# Swapping residues in a nanobody against Immunity protein 50

Target, Immunity protein 50: MRITLTALHSDPSSALWVDFRCAFGEGRGQWLGAPPQVAQEHEVELSLEDEFRWQHNLWASAGPEPQMTRDKDGLHITGQLLQVDEDGGAALAIGASIILLSVQGCTRPLPGFISLLARQVSLQPLAL

Starting nanobody, numbered sequentially along the chain: QVQLVESGGGSVQAGGSLRLSCVASGDISSFAVMGWFRQAPGKEREGVAALIIGLGLTYYADSVKGRFTVSLDNAKNTVYLQMNSLKPEDTALYYCAAKDPSSYVDIDPLVFQYWGQGTQVTVSA

Structure prediction before any mutation:
Amino acid sequence: MRITLTALHSDPSSALWVDFRCAFGEGRGQWLGAPPQVAQEHEVELSLEDEFRWQHNLWASAGPEPQMTRDKDGLHITGQLLQVDEDGGAALAIGASIILLSVQGCTRPLPGFISLLARQVSLQPLAL
Amino acid sequence: QVQLVESGGGSVQAGGSLRLSCVASGDISSFAVMGWFRQAPGKEREGVAALIIGLGLTYYADSVKGRFTVSLDNAKNTVYLQMNSLKPEDTALYYCAAKDPSSYVDIDPLVFQYWGQGTQVTVSA
């Protein structure tokens, strides 16, 4: 996923968090690469390490358009949930990207549009 | 070291079919994704199809949906691309690629670590 960095944030644990813009809106995540600079463009792998639970932090959505927003609570994503395995392994499509998730308790027919709130977000920059 | 070897390329008339094979030297169940890419002369390499190994989920470019099918034979350590209803626009060098374990999947060439040498597909009008 291509992103443009818009802000850098250090926390007391020395973890680097970044704000970014992408094709679907805006996000925030922990940066897993060498320290970057604001305004840099990067190709990244987005990871959501949260345990998603139906009706808790993952819900049905009406809109077909992929969206990403950030606020004080975390990262909000709207996308298409393609499949959930018996073990809770799941695939979320956002544009051309697929993010593998852990999902419990999903009872809706799939594929279907969902929104989620993620708080364990990381960005792995790709070496060019 | 992982090695990928494509085969099954060739020349065919429009409307014809070909089946590409990709044999991996390592256990393909250890990859997150295996995919097929193509590059026509003077164009950028593009994603054609992908298979998410753990979920058995398939992904196709819009230009090949309904015509191409990706499949897996674990016993033979092989991924296939069945190409039906071939068009002159499908003429390209076709690559097999594989991705190490990850929670992120894309048909972008940049996210794949392992590449085959390519097999040529030529479709005559």
């Amino acid at each position: 996923m291509r992103i443009t960095l818009t802000a850098l944030h250090s926390d007391p644990s020395s973890a680097l968090w970044v704000d970014f813009r992408c094709a679907f809106g805006e996000g925030r995540g922990q940066w897993l690469g060498a320290p970057p600079q604001v305004a840099q463009e990067h190709e990244v792998e987005l990871s959501l390490e949260d345990e998603f639970r139906w009706q808790h932090n993952l819900w049905a959505s009406a809109g077909p358009e992929p969206q990403m927003t950030r606020d004080k609570d975390g990262l909000h994503i709207t996308g298409q949930l393609l499949q959930v395995d018996e073990d809770g392994g799941a695939a979320l499509a956002i544009g051309a990207s697929i993010i593998l998730l852990s999902v419990q308790g999903c009872t809706r027919p799939l594929p279907g549009f969902i929104s989620l709130l993620a708080r364990q977000v990381s960005l792995q920059p790709l070496a060019l | 070291q992982v090695q990928l070897v494509e085969s099954g390329g060739g020349s065919v008339q429009a409307g014809g079919s070909l089946r590409l094979s990709c044999v991996a030297s390592g256990d393909i169940s250890s990859f997150a994704v295996m995919g097929w890419f193509r590059q026509a002369p003077g164009k950028e390499r593009e994603g054609v199809a992908a298979l998410i190994i753990g979920l058995g989920l398939t992904y196709y470019a819009d230009s090949v949906k309904g015509r191409f099918t990706v499949s897996l034979d674990n016993a033979k350590n092989t991924v296939y691309l069945q190409m039906n209803s071939l068009k002159p626009e499908d003429t390209a060098l076709y690559y097999c690629a594989a991705k190490d374990p990850s929670s992120y999947v894309d048909i972008d060439p940049l996210v794949f670590q392992y590449w085959g040498q390519g097999t040529q597909v030529t479709v005559s009008a």

All structures and binding effects here are model predictions, so experiments might show something different.

## Tyr104 to Thr, Asp108 to Gln

With these two CDR3 swaps, the mutant scores below the starting nanobody. Tyr104 hydrogen-bonds to the target's Met1 backbone and Ser97 and lies against Glu45 and Leu46, while Asp108 sits near the target's like-charged Glu43. The mutant cannot be placed reliably, but losing the tyrosine's reach may outweigh any relief from repulsion.

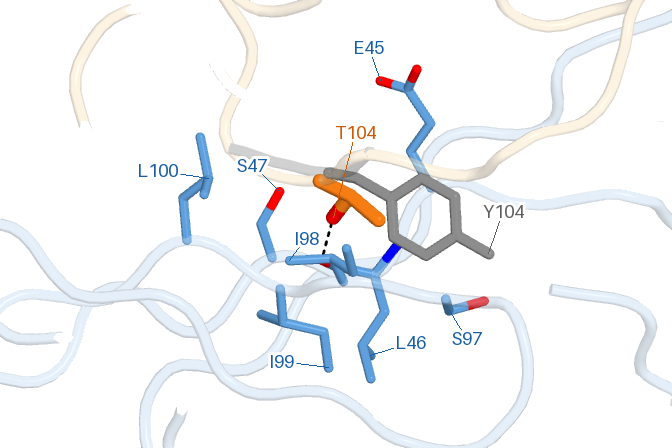
Tyr104 (gray) to Thr (orange), with target residues in blue, including Glu45, Leu46 and Ser97. Throughout, dashed lines are the polar contacts of just the one model drawn; a bond that most other predictions lack is treated as absent in the text.

## Ser102 to Phe, Tyr104 to Val

This pair comes out far behind the starting nanobody in the prediction. Ser102 donates a hydrogen bond to the target's Glu45, which phenylalanine cannot do, and valine is short and nonpolar. No dependable complex emerges to show which swap matters more.

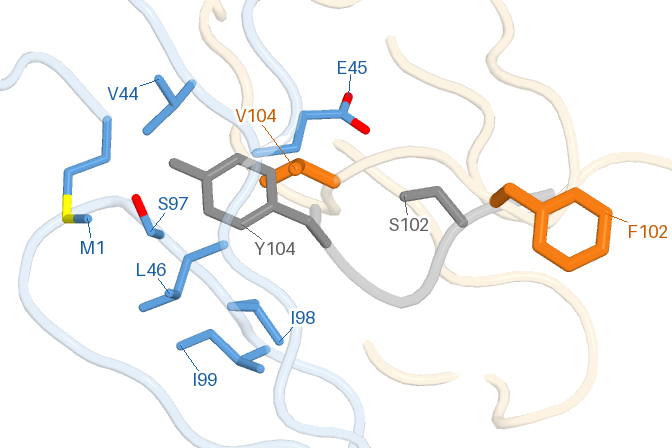
Tyr104 to Val and Ser102 to Phe, laid onto the earlier pose, near target Met1, Glu45 and Ser97.

## Ser103 to Thr, Tyr104 to Lys

The mutant is expected to be a much weaker binder. Ser103 hydrogen-bonds to the target's Ser47 and pairs backbone to backbone with Leu100. The new arrangement is uncertain, though lysine may fit the tyrosine's site poorly.

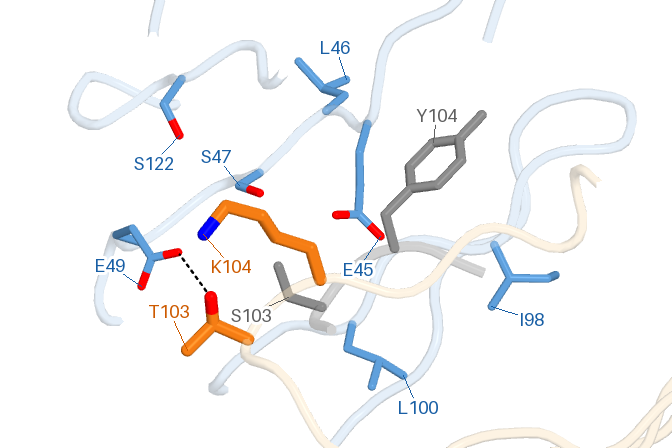
Tyr104 to Lys and Ser103 to Thr, near target Glu45, Ser47 and Leu100.

## Leu55 to Arg, Lys99 to Leu

Together these swaps score far below the starting nanobody. Leu55 in CDR2 rests on the target's Asp85 and Ala91, and Lys99 in CDR3 forms a salt bridge with target Glu45. Leucine cannot keep that charge pair, a plausible cost, although the mutant has no trustworthy pose.

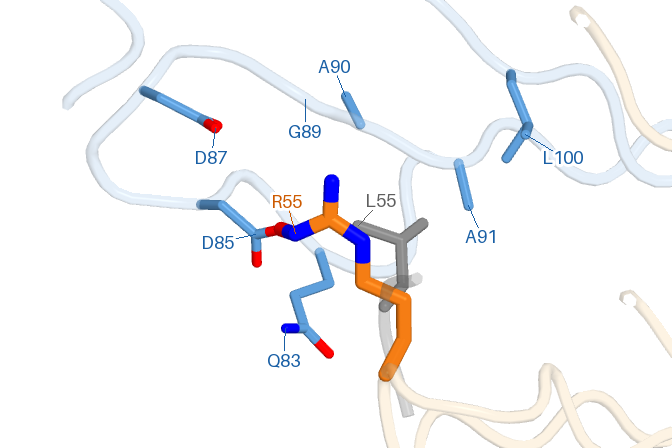
Leu55 to Arg, near target Gln83, Asp85 and Ala91.

## Ser102 to Ala, Tyr104 to Phe

The prediction puts this mutant behind the starting nanobody. Each swap removes a hydroxyl, one from a residue bonded to target Glu45, the other from one bonded to target Met1 and Ser97. Either loss could contribute, and the binding geometry is unresolved.

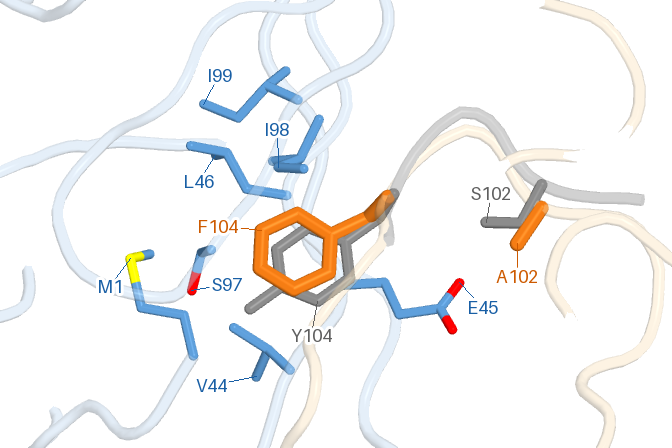
Tyr104 to Phe and Ser102 to Ala, near target Met1, Glu45 and Ser97.

## Ser103 to Arg, Asp108 to Asn

This mutant scores above the starting nanobody and becomes the parent sequence, on which further swaps are made. Arg103 trades the bond to target Ser47 for a salt bridge with Glu49, keeping the backbone pairing with Leu100. Asn108 only grazes target Glu43 but removes a negative charge beside it, although the binder's Asp106 now sits near that glutamate. Both swaps plausibly suit this acidic surface.

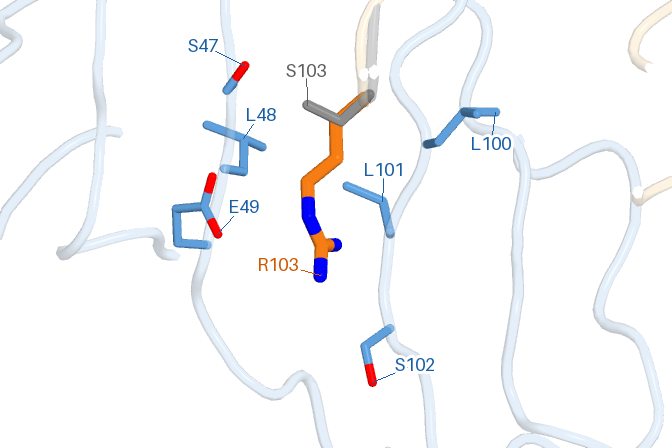
Ser103 to Arg, near target Ser47, Glu49 and Leu100.

## Ser102 to Asn, Val105 to Ile

A weaker binder than the parent sequence is expected here. Asn102 keeps the hydrogen bond to target Glu45, and Ile105 keeps the backbone bond to target Ile98 while adding packing there. However, the binder's Ile52 loses contact with target Leu100, so the extra bulk may disturb a snug fit.

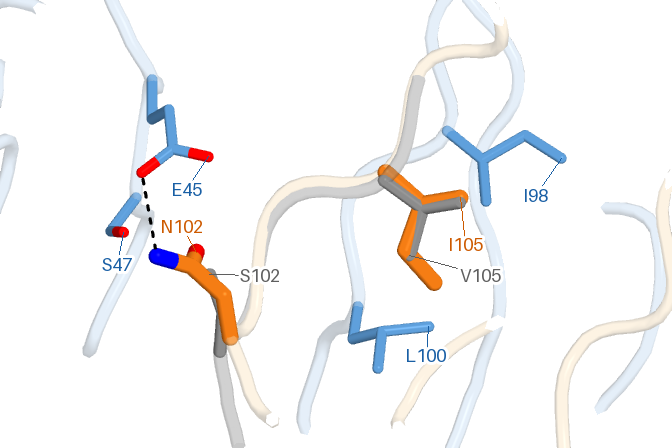
Val105 to Ile and Ser102 to Asn, near target Glu45, Ile98 and Leu100.

## Arg103 to Ile, Asn108 to Lys

These swaps come out far behind the parent sequence in the prediction. Isoleucine cannot reproduce arginine's salt bridge with target Glu49. Lysine might seem suited to target Glu43, but without a credible pose or a separate trial its effect is unknown.

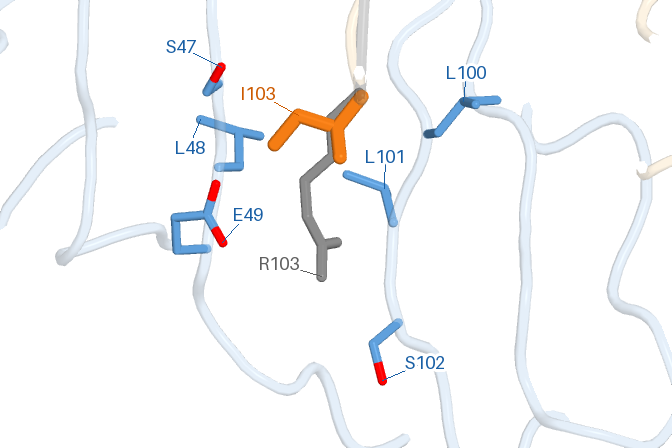
Arg103 to Ile, near target Leu48, Glu49 and Leu100.

## Gly54 to Lys, Val111 to Ile

The mutant comes out ahead in the prediction, and both swaps join the parent sequence. Gly54 has no lasting contact, whereas Lys54 brushes the target's Asp85. Ile111 keeps valine's contact with target Leu126 and also reaches Glu45. Added packing and a favorable charge may both help.

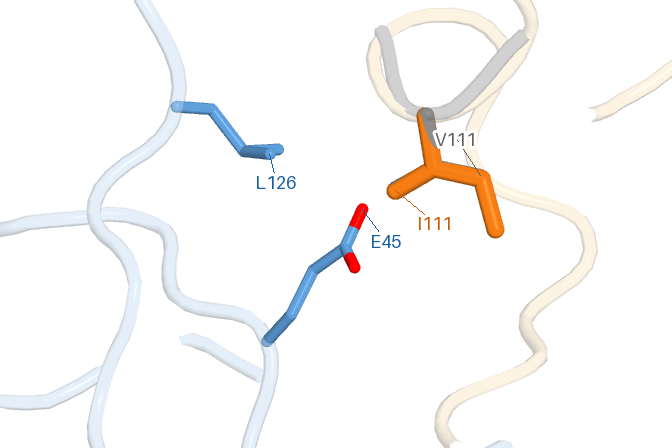
Val111 to Ile, near target Glu45 and Leu126.

## Asp100 to Ser, Asn108 to Ser

With two serines, the mutant scores below the parent sequence. Binder position 100 has no stable target contact either way. In the current parent sequence, Asn108 hydrogen-bonds to target Glu43, and the shorter serine loses that bond, which may explain the drop.

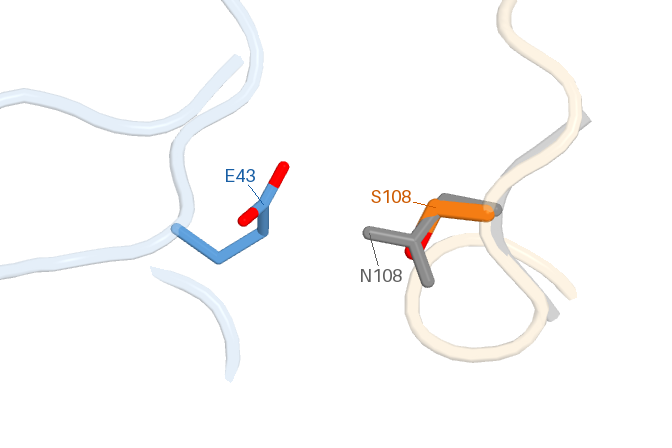
Asn108 to Ser, near target Glu43.

## Leu57 to Tyr, Ser102 to Asn

This combination is expected to bind more weakly. Tyr57 retains leucine's contact with target Leu82 and adds Ile98, while Asn102 still bonds to target Glu45. The contacts do not explain the decline. Asn102 now appears in two losing mutants, but never alone.

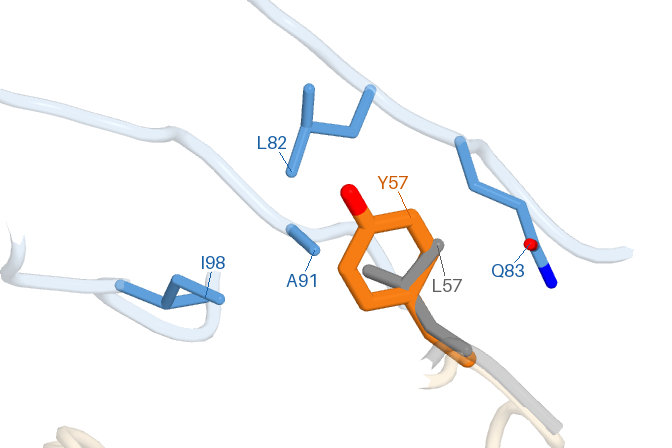
Leu57 to Tyr, near target Leu82 and Ile98.

## Leu55 to Met, Ser102 to Ala

A stronger binder is expected from this pair, and both swaps enter the parent sequence. Met55 preserves the backbone bond to target Gln83 and the contacts with Asp85, Ala90 and Ala91, and its flexible side chain also settles against Gln83. Ala102 gives up the bond to target Glu45 and just skims Leu100. That bond thus seems dispensable, suggesting that Phe104 was the liability when paired with Ala102 earlier.

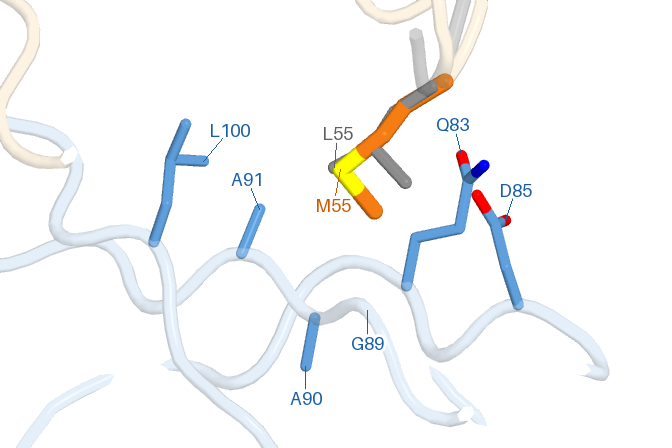
Leu55 to Met, near target Gln83, Asp85, Ala90 and Ala91.

## Ala32 to Asn, Thr58 to Ala

The mutant scores below the new parent sequence. Neither original residue holds a steady target contact. Asn32 in CDR1 makes only a glancing one with target Leu100, and Ala58 makes none, leaving the cause unclear.

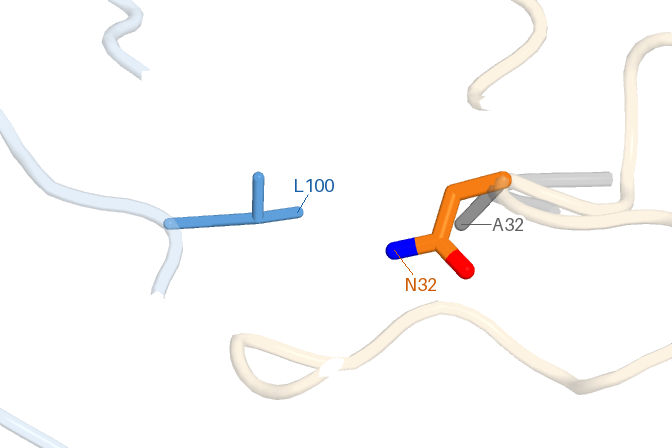
Ala32 to Asn, near target Leu100.

## Ile52 to Leu, Leu110 to Phe

In the prediction, these hydrophobic swaps come out behind. Ile52 touches both Ile98 and Leu100 of the target, whereas the differently branched leucine touches only Ile98. At binder position 110, contact shifts from target Leu126 to Leu128. Shape seems to matter as well as hydrophobicity.

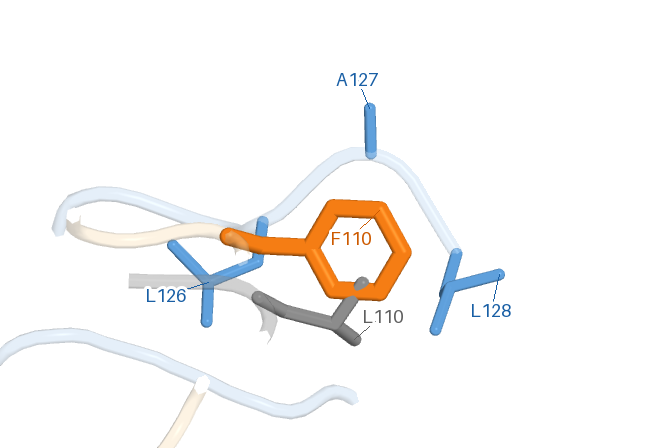
Leu110 to Phe, near target Leu126 and Leu128.

## Tyr104 to Glu, Asp106 to Gln

This mutant scores about level with the parent sequence, which is kept. Glu104 preserves tyrosine's hydrogen bonds to target Met1 and Ser97 and adds bonds to Glu45 and Leu46. Gln106 bonds to target Ser97, which aspartate only brushes. Packing lost elsewhere, on target Leu82, Glu49 and Glu45, may offset these gains. At least alongside Gln106, position 104 can do without a ring.

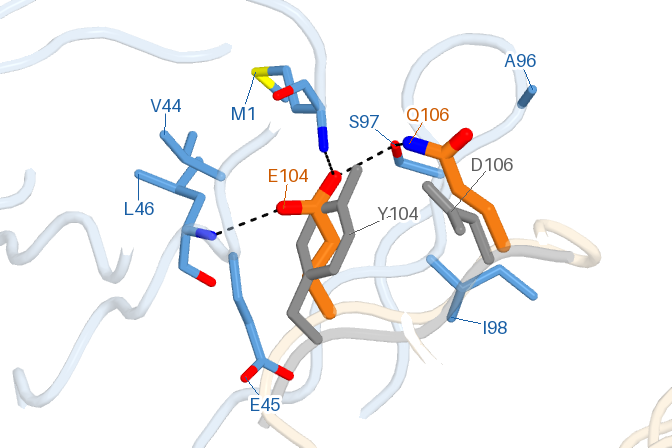
Tyr104 to Glu and Asp106 to Gln, near target Met1, Leu46 and Ser97.

## Lys54 to Phe, Asp106 to Trp

Two aromatic swaps leave the mutant far behind in the prediction. In the parent sequence, Lys54 forms a salt bridge with target Asp87, whereas Phe54 leans on Leu100. Trp106 lies more fully against target Ala96 and Ser97, but the binder's Met55 and Ile111 lose their respective contacts with target Asp85 and Glu45. The new packing apparently cannot repay these losses.

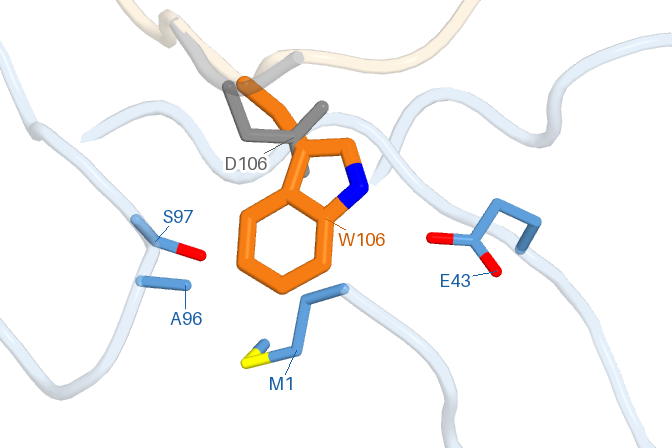
Asp106 to Trp, near target Ala96 and Ser97.

## The resulting nanobody

The best design carries Gly54 to Lys, Leu55 to Met, Ser102 to Ala, Ser103 to Arg, Asp108 to Asn and Val111 to Ile. It scores far above the starting nanobody, and its interface is predicted with confidence.

Final sequence: QVQLVESGGGSVQAGGSLRLSCVASGDISSFAVMGWFRQAPGKEREGVAALIIKMGLTYYADSVKGRFTVSLDNAKNTVYLQMNSLKPEDTALYYCAAKDPARYVDINPLIFQYWGQGTQVTVSA

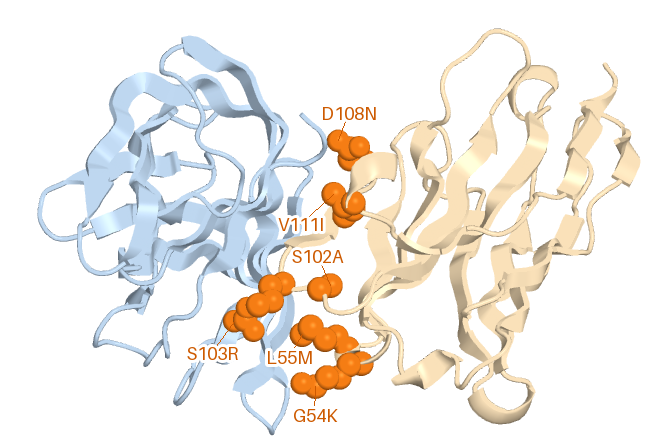
The final complex, with the target pale blue, the binder pale orange and the changed side chains as orange spheres.

## What this target wants

The predictions favor positive or neutral polar partners for the target's acidic residues: binder Lys54 for Asp87, Lys99 for Glu45, Arg103 for Glu49 and Asn108 for Glu43. Binder positions 103 and 105 pair their backbones with the target strand at Leu100 and Ile98. Between them, position 104 appears to need a side chain that hydrogen-bonds to target Met1 and Ser97, as tyrosine and glutamate do.

Around this core, closely fitting hydrophobic side chains are favored: binder Ile52 and Val105 on target Leu100, Met55 on Ala90 and Ala91, Leu57 on Leu82, and Leu110 and Ile111 on Leu126.

The predictions argue against replacing salt bridges with hydrophobic groups, putting Thr, Val, Lys or Phe at binder position 104, or adding bulk merely to gain contacts. Because all swaps come in pairs, each single-position preference remains an inference.